# Designing a minibinder for a DUF4258 domain-containing protein from Maricaulaceae

Target sequence: MKLRLTAHAAERIGARGISTDQIKAALTDPDWTTPDPEDPVLVRYYKAMPVPDGRVLRVVARRESGEHAIVTAFFDRGARRGRSE

Starting binder sequence: QNLKNISEKEFKKLHDKYRKEILPLVIAEYEKHGGNMDEFGISVVIKDLIEERPDIKELLAVRKAAGKPVDFIQEVKADFKKFVKEREARAAQ

All structures and binding effects here, however plausible, are computed predictions rather than measurements.

## Mutant 1: Lys64Arg

How does arginine in the binder's third helix compare with the lysine of the parent sequence, the best design so far?

Result: Predicted binding is stronger, and this mutant becomes the parent. Lys64 only grazes target Pro37, whereas Arg64 rests against it, probably helped by its broad, flat guanidinium group. Binder Lys57 also gains a salt bridge to target Glu38.

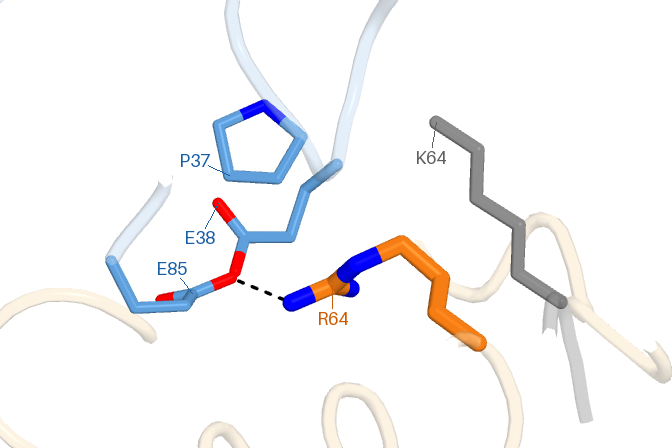
Lys64Arg near target Pro37 and Glu38, with the old side chain gray, the new one orange and target residues blue. Here and below, any dashes link polar atoms that lie close in one sampled model; the discussion ignores those that don't recur across predictions.

## Mutant 2: Gly41Trp/Lys47Tyr/Asp71Pro

What follows from two aromatics in helix 2 and a proline in a loop?

Result: The mutant scores far below the parent. No reliable bound structure emerges, so contacts cannot explain why. The parent's Lys47 pairs with target Asp36 and Glu38, while its Gly41 and Asp71 make only glancing contact.

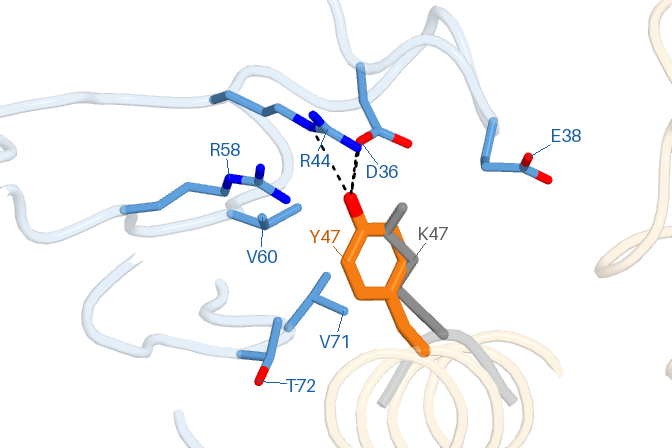
Lys47Tyr with target Asp36, Glu38, Arg44 and Val71.

## Mutant 3: Glu39Asp/Gly41Trp/Lys47Tyr

What if those aromatics come with a shorter acid in helix 2?

Result: Predicted binding is weaker. Tyr47 trades lysine's salt bridges for a hydrogen bond to target Asp36 and wider packing, including Leu42 and Val60. Neither acid at 39 makes steady contact. Trp41 presses on target Thr6, Ala7 and His8, while binder Asp48 loses its packing on His8 and its hydrogen bond to Thr72. The bulky indole may disturb its neighbours.

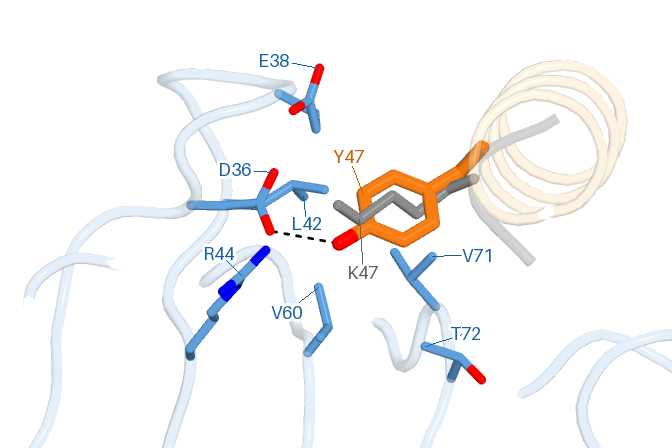
Lys47Tyr among target Asp36, Leu42, Val60 and Val71.

## Mutant 4: Ser43Thr/Val44Ser

How does the binder respond to two changes midway along helix 2?

Result: Predicted binding is essentially unchanged, and the parent stays. Ser44 lies against target Val71 as valine does, and Thr43 merely brushes target Asp39. Binder Lys57 loses its salt bridge to Glu38.

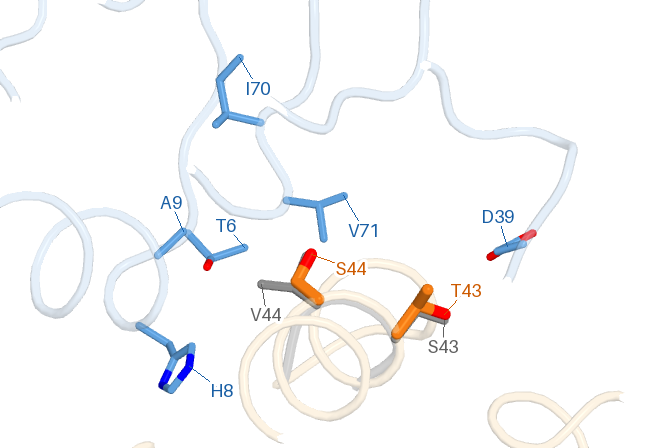
Ser43Thr/Val44Ser near target Asp39 and Val71.

## Mutant 5: Phe40Tyr/Lys47Met/Arg64Gln

What comes of adding a hydroxyl and removing two positive charges in helices 2 and 3?

Result: The mutant is predicted to bind much more weakly, with no dependable placement on the target. Methionine cannot form Lys47's salt bridges, and tyrosine enlarges a ring already lying against target Arg4, Thr6, Arg62, Ala69 and Val71. Either could matter, as could replacing Arg64.

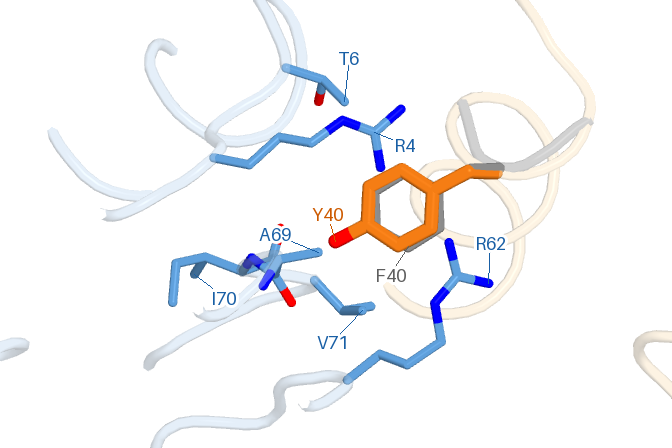
Phe40Tyr, laid onto the parent's pose, near target Arg4, Thr6, Ala69 and Val71.

## Mutant 6: Phe40Leu/Val44Ser/Lys47Tyr

What do leucine, serine and tyrosine do along one face of helix 2?

Result: The modelled interface improves greatly, and all three mutations are carried forward. Leu40 keeps most of phenylalanine's packing, and Ser44 adds a hydrogen bond to the backbone of target Val71. Tyr47 hydrogen-bonds to target Asp36, Arg44 and Arg58 and packs against Leu42, Val60, Val71, Thr72 and Phe74. A neutral ring with a hydroxyl plausibly suits this greasy, charge-rimmed patch better than lysine, which sits near the like-charged Arg44.

Binder Glu39 also gains a salt bridge to target Arg62, while Lys32 loses one to Glu11. Ser44 and Tyr47 each appear earlier without a gain, so the combination may be what counts.

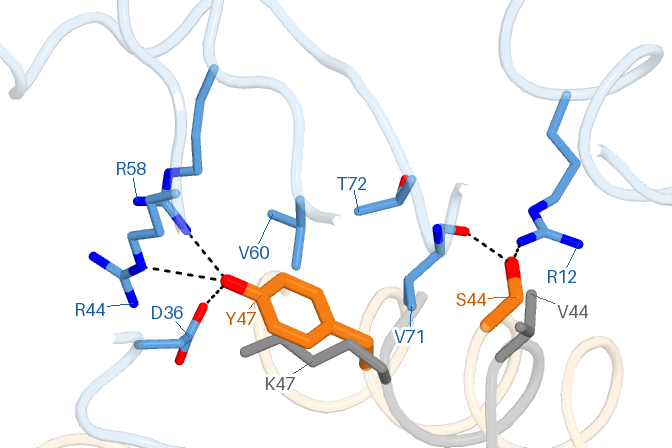
Lys47Tyr and Val44Ser with target Asp36, Arg44, Arg58 and Val71.

## Mutant 7: Leu40Phe/Ser44Ala/Glu51Ala

What if phenylalanine returns to helix 2 alongside two alanines?

Result: Predicted binding is far weaker. Ala44 cannot make serine's hydrogen bond to the target backbone, and Ala51 gives up glutamate's salt bridge to Arg58 and packing on Phe74. Phe40 touches target Arg62, whose bridge to binder Glu39 disappears. The lost polar links are likely contributors.

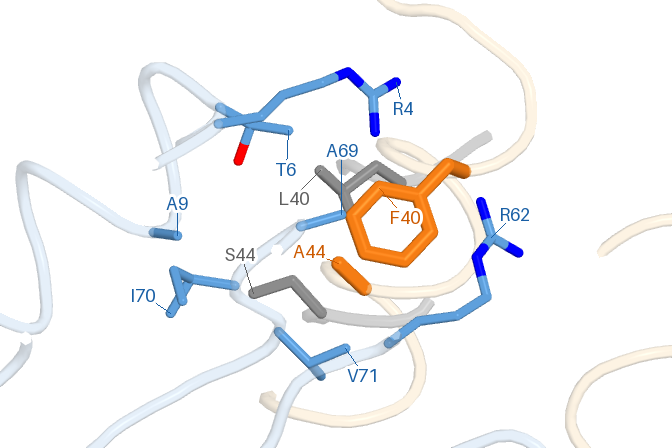
Leu40Phe and Ser44Ala near target Arg4, Arg62 and Val71.

## Mutant 8: Glu39Asp

Does the length of this helix 2 acid matter?

Result: This mutation is expected to reduce affinity. Glu39 forms a salt bridge with target Arg62, which aspartate, one carbon shorter, scarcely reaches. Binder Leu40 and Tyr47 also lose some packing. The right charge apparently needs enough reach too.

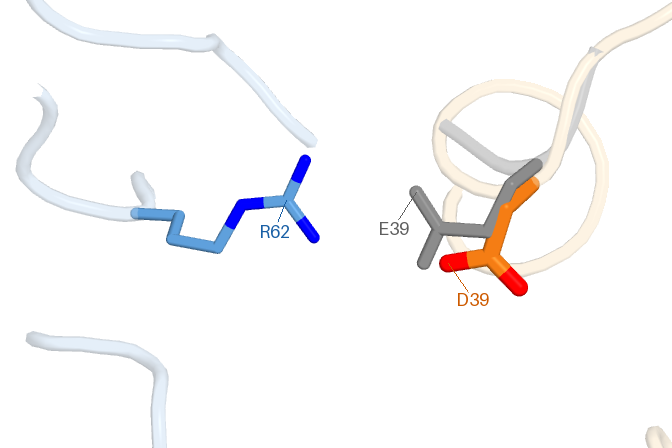
Glu39Asp beside target Arg62.

## Mutant 9: Tyr47Trp/Glu51Asp/Arg64Gln

How do a larger ring and a shorter acid in helix 2 fare with glutamine in helix 3?

Result: The mutant scores far below the parent and yields no trustworthy complex. Tryptophan lacks tyrosine's hydrogen-bonding hydroxyl, aspartate may fall short of target Arg58, and glutamine replaces the arginine resting on Pro37. Their effects cannot be separated.

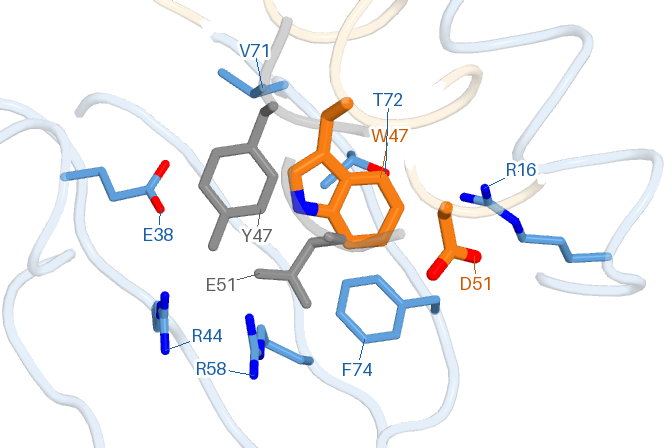
Tyr47Trp and Glu51Asp with target Arg44, Arg58 and Phe74.

## Mutant 10: Ser43Thr/Asp71Pro

What happens when threonine in helix 2 joins the loop proline?

Result: The mutant is predicted to bind more tightly and becomes the parent. Threonine's extra methyl turns a faint contact with target Val71 into packing. Pro71 makes no steady contact, but removes a negative charge near target Asp39. Better packing, less repulsion or both may be responsible.

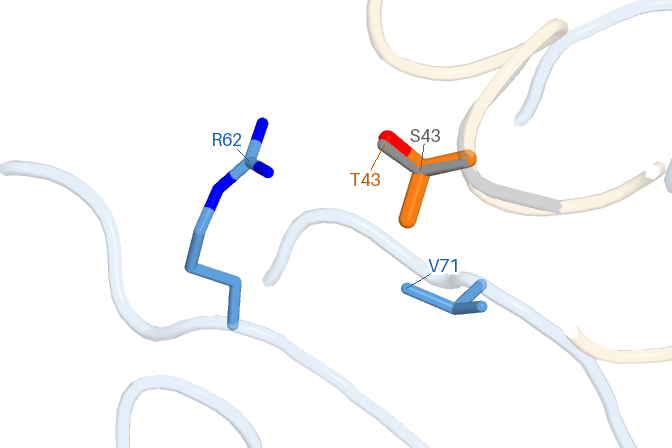
Ser43Thr near target Val71 and Arg62.

## Mutant 11: Arg64Leu/Lys77Asn

What is the effect of neutralizing one positive charge each in helices 3 and 4?

Result: The modelled interface deteriorates. Leu64 still lies against target Pro37 but lacks the salt bridge that Arg64 now makes with Glu38. Asn77 removes a like charge near target Arg62, yet any relief seems too small to compensate.

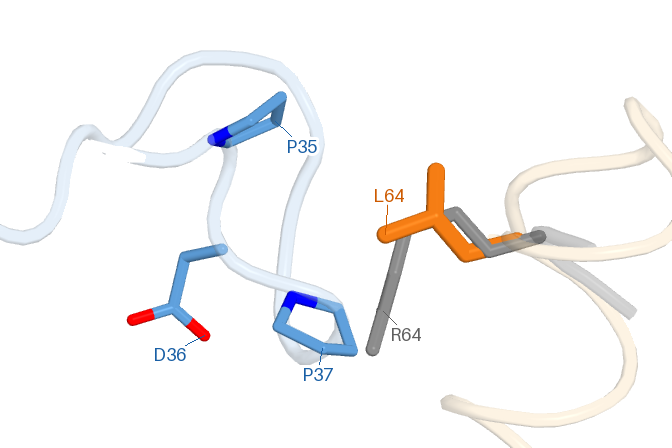
Arg64Leu near target Asp36 and Pro37, with the old binder laid onto the new pose.

## Mutant 12: Glu39Lys/Tyr47Phe

What follows from reversing a charge and deleting a hydroxyl in helix 2?

Result: Predicted binding is much weaker. Lys39 loses the salt bridge to target Arg62. Phe47 keeps some packing but none of the hydrogen bonds to Asp36, Arg44 and Arg58, and binder Asp48 loses its bridge to Arg12. A ring alone may not satisfy this charged rim, although the charge reversal could share the blame.

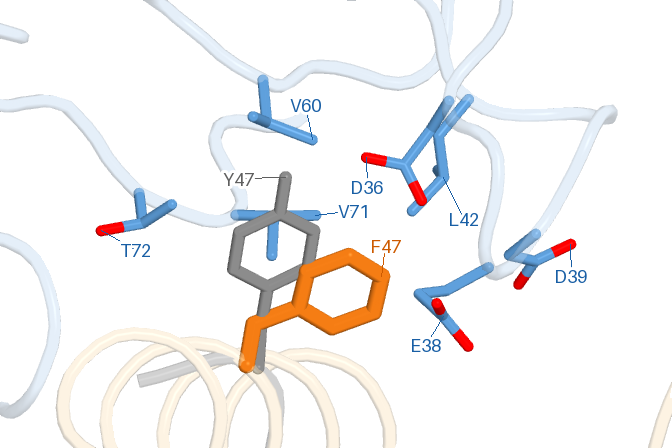
Tyr47Phe among target Asp36, Glu38, Leu42 and Val71.

## Mutant 13: Ile73Phe

How does an aromatic ring fare in helix 4?

Result: The mutant scores below the parent. Phe73 packs against target Glu38 and Asp39, which isoleucine only skims, and binder Lys77 gains a bridge to Asp39. However, hydrogen bonds from binder Gln74 to Asp39 and His33 to His8 vanish. Covering carboxylates with a nonpolar ring may cost more than the packing returns.

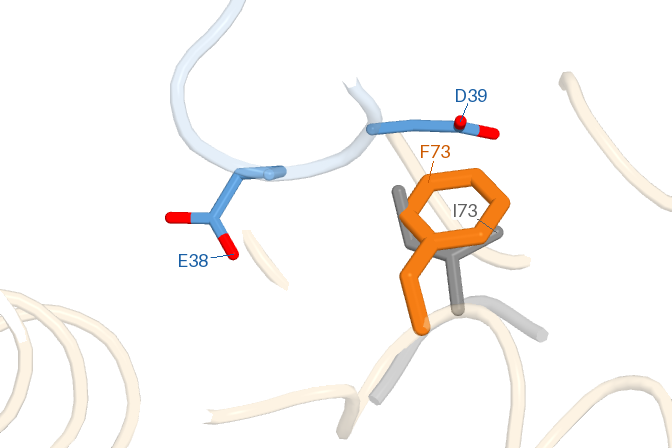
Ile73Phe beside target Glu38 and Asp39.

## Mutant 14: Glu29Asn/Leu40Ala/Lys77Leu

What if helices 1 and 4 each lose a charge while a helix 2 side chain shrinks?

Result: These mutations are expected to reduce affinity sharply. Leu40 covers target Arg4, Thr6, Ala69 and Val71, whereas alanine only grazes the first two. Positions 29 and 77 make little contact before or after, so the lost packing is the likeliest cause.

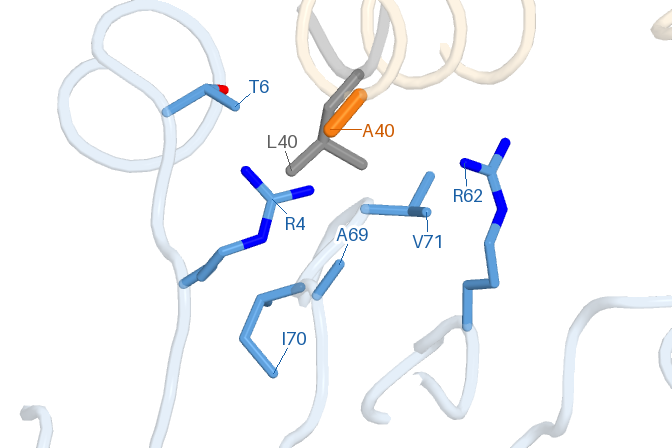
Leu40Ala near target Arg4, Thr6, Ala69 and Val71.

## Mutant 15: Asp48Ser/Arg64His/Ile73Met

How does one substitution in each of helices 2, 3 and 4 play out?

Result: The modelled interface deteriorates greatly. Ser48 hydrogen-bonds to target His8 but gives up aspartate's salt bridges to Arg12 and Arg16 and its hydrogen bond to Thr72. His64 loses the bridge to Glu38, against which Met73 now packs. The missing charge pairs probably dominate, even though binder Glu52 picks up Arg12.

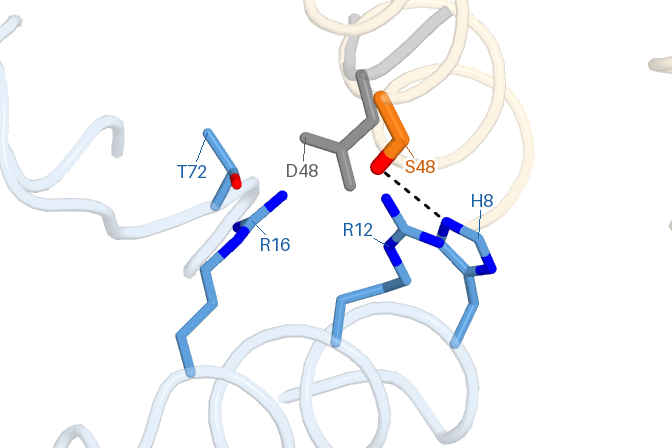
Asp48Ser with target His8, Arg12, Arg16 and Thr72.

## Mutant 16: Glu39Asp/Gly41Trp/Arg64Lys

What happens when two charge-preserving swaps accompany tryptophan in helix 2?

Result: The mutant is predicted to bind far more weakly. The binder shifts, with Trp41 lying against target Thr6 and His8. Its Asp39 loses the bridge to Arg62 and approaches the target's own Asp39, while Lys64 leaves Pro37 and Glu38. All three Trp41 mutants score below their parents, hinting at limited room, though none tests it alone.

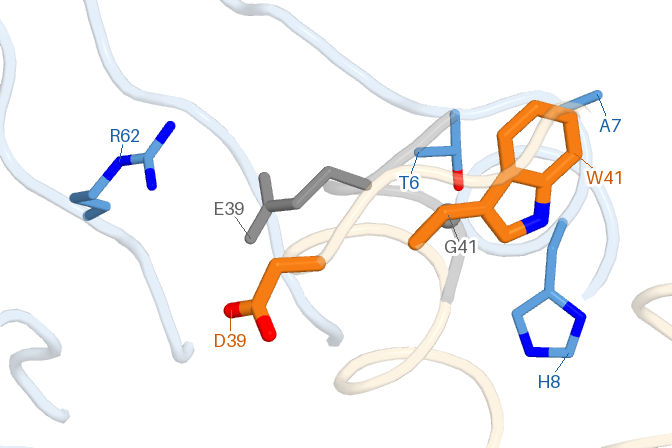
Gly41Trp and Glu39Asp near target Thr6, His8 and Arg62.

## Mutant 17: Leu40Ala/Tyr47Arg/Arg64Leu

How do alanine and arginine in helix 2 combine with leucine in helix 3?

Result: Predicted binding is far weaker, and no credible binding arrangement appears. Ala40 and Leu64 repeat mutations that elsewhere forfeit packing and a salt bridge. Arg47 would also bring positive charge toward target Arg44 and Arg58, a possible further penalty.

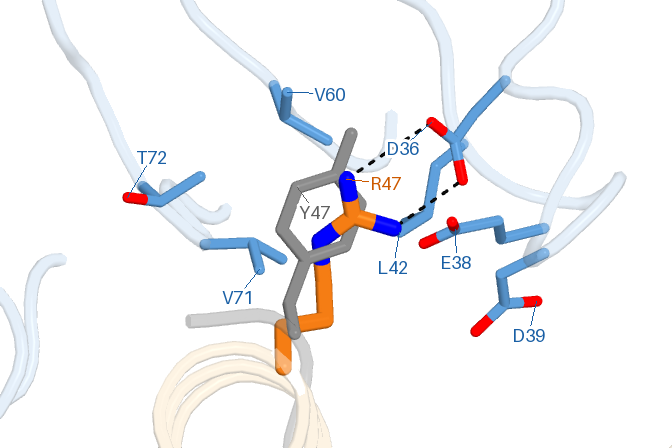
Tyr47Arg with target Asp36, Leu42, Val60 and Val71.

## Mutant 18: Glu29Leu

What does exchanging an acid for leucine in helix 1 do?

Result: The mutant scores about level with the parent, which is retained. Glu29 only brushes target Arg12, and leucine makes no steady contact, suggesting a peripheral position.

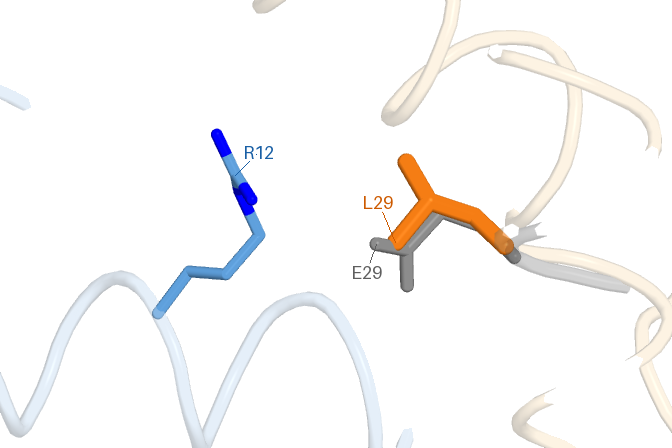
Glu29Leu near target Arg12.

## What this target wants from a binder

The best design is mutant 10, carrying Phe40Leu/Ser43Thr/Val44Ser/Lys47Tyr/Lys64Arg/Asp71Pro. It has a confidently modelled interface and is predicted to bind far more tightly than the starting binder.

Final sequence: QNLKNISEKEFKKLHDKYRKEILPLVIAEYEKHGGNMDELGITSVIYDLIEERPDIKELLAVRRAAGKPVPFIQEVKADFKKFVKEREARAAQ

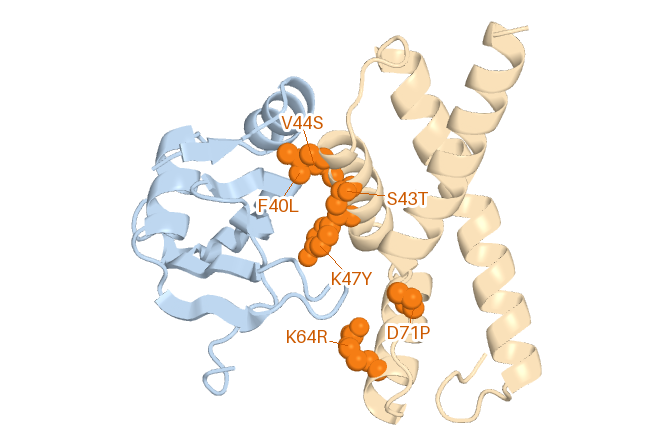
The final complex, with the target pale blue, the binder pale orange and side chains that differ from the start as orange spheres.

The predictions favor a binder whose second helix lies across the target's strands around Val71. That helix uses leucine at 40 and threonine at 43 for packing, serine at 44 to bond to the backbone, and tyrosine at 47 to cover the hydrophobic patch while bonding to Asp36, Arg44 and Arg58. Most of this evidence comes from combined mutations.

Around that core, the predictions favor complementary charges with enough reach: binder Glu39 for target Arg62, Asp48 for Arg12 and Arg16, Glu51 for Arg58, and Arg64 for Glu38. Binder position 71 may be best left uncharged, while 29 tolerates leucine.

They disfavor shortening Glu39 or placing phenylalanine at 73, each tested alone. Less directly, they argue against tryptophan at 41, alanine at 40, replacing Tyr47 and removing the acids at 48 or 51.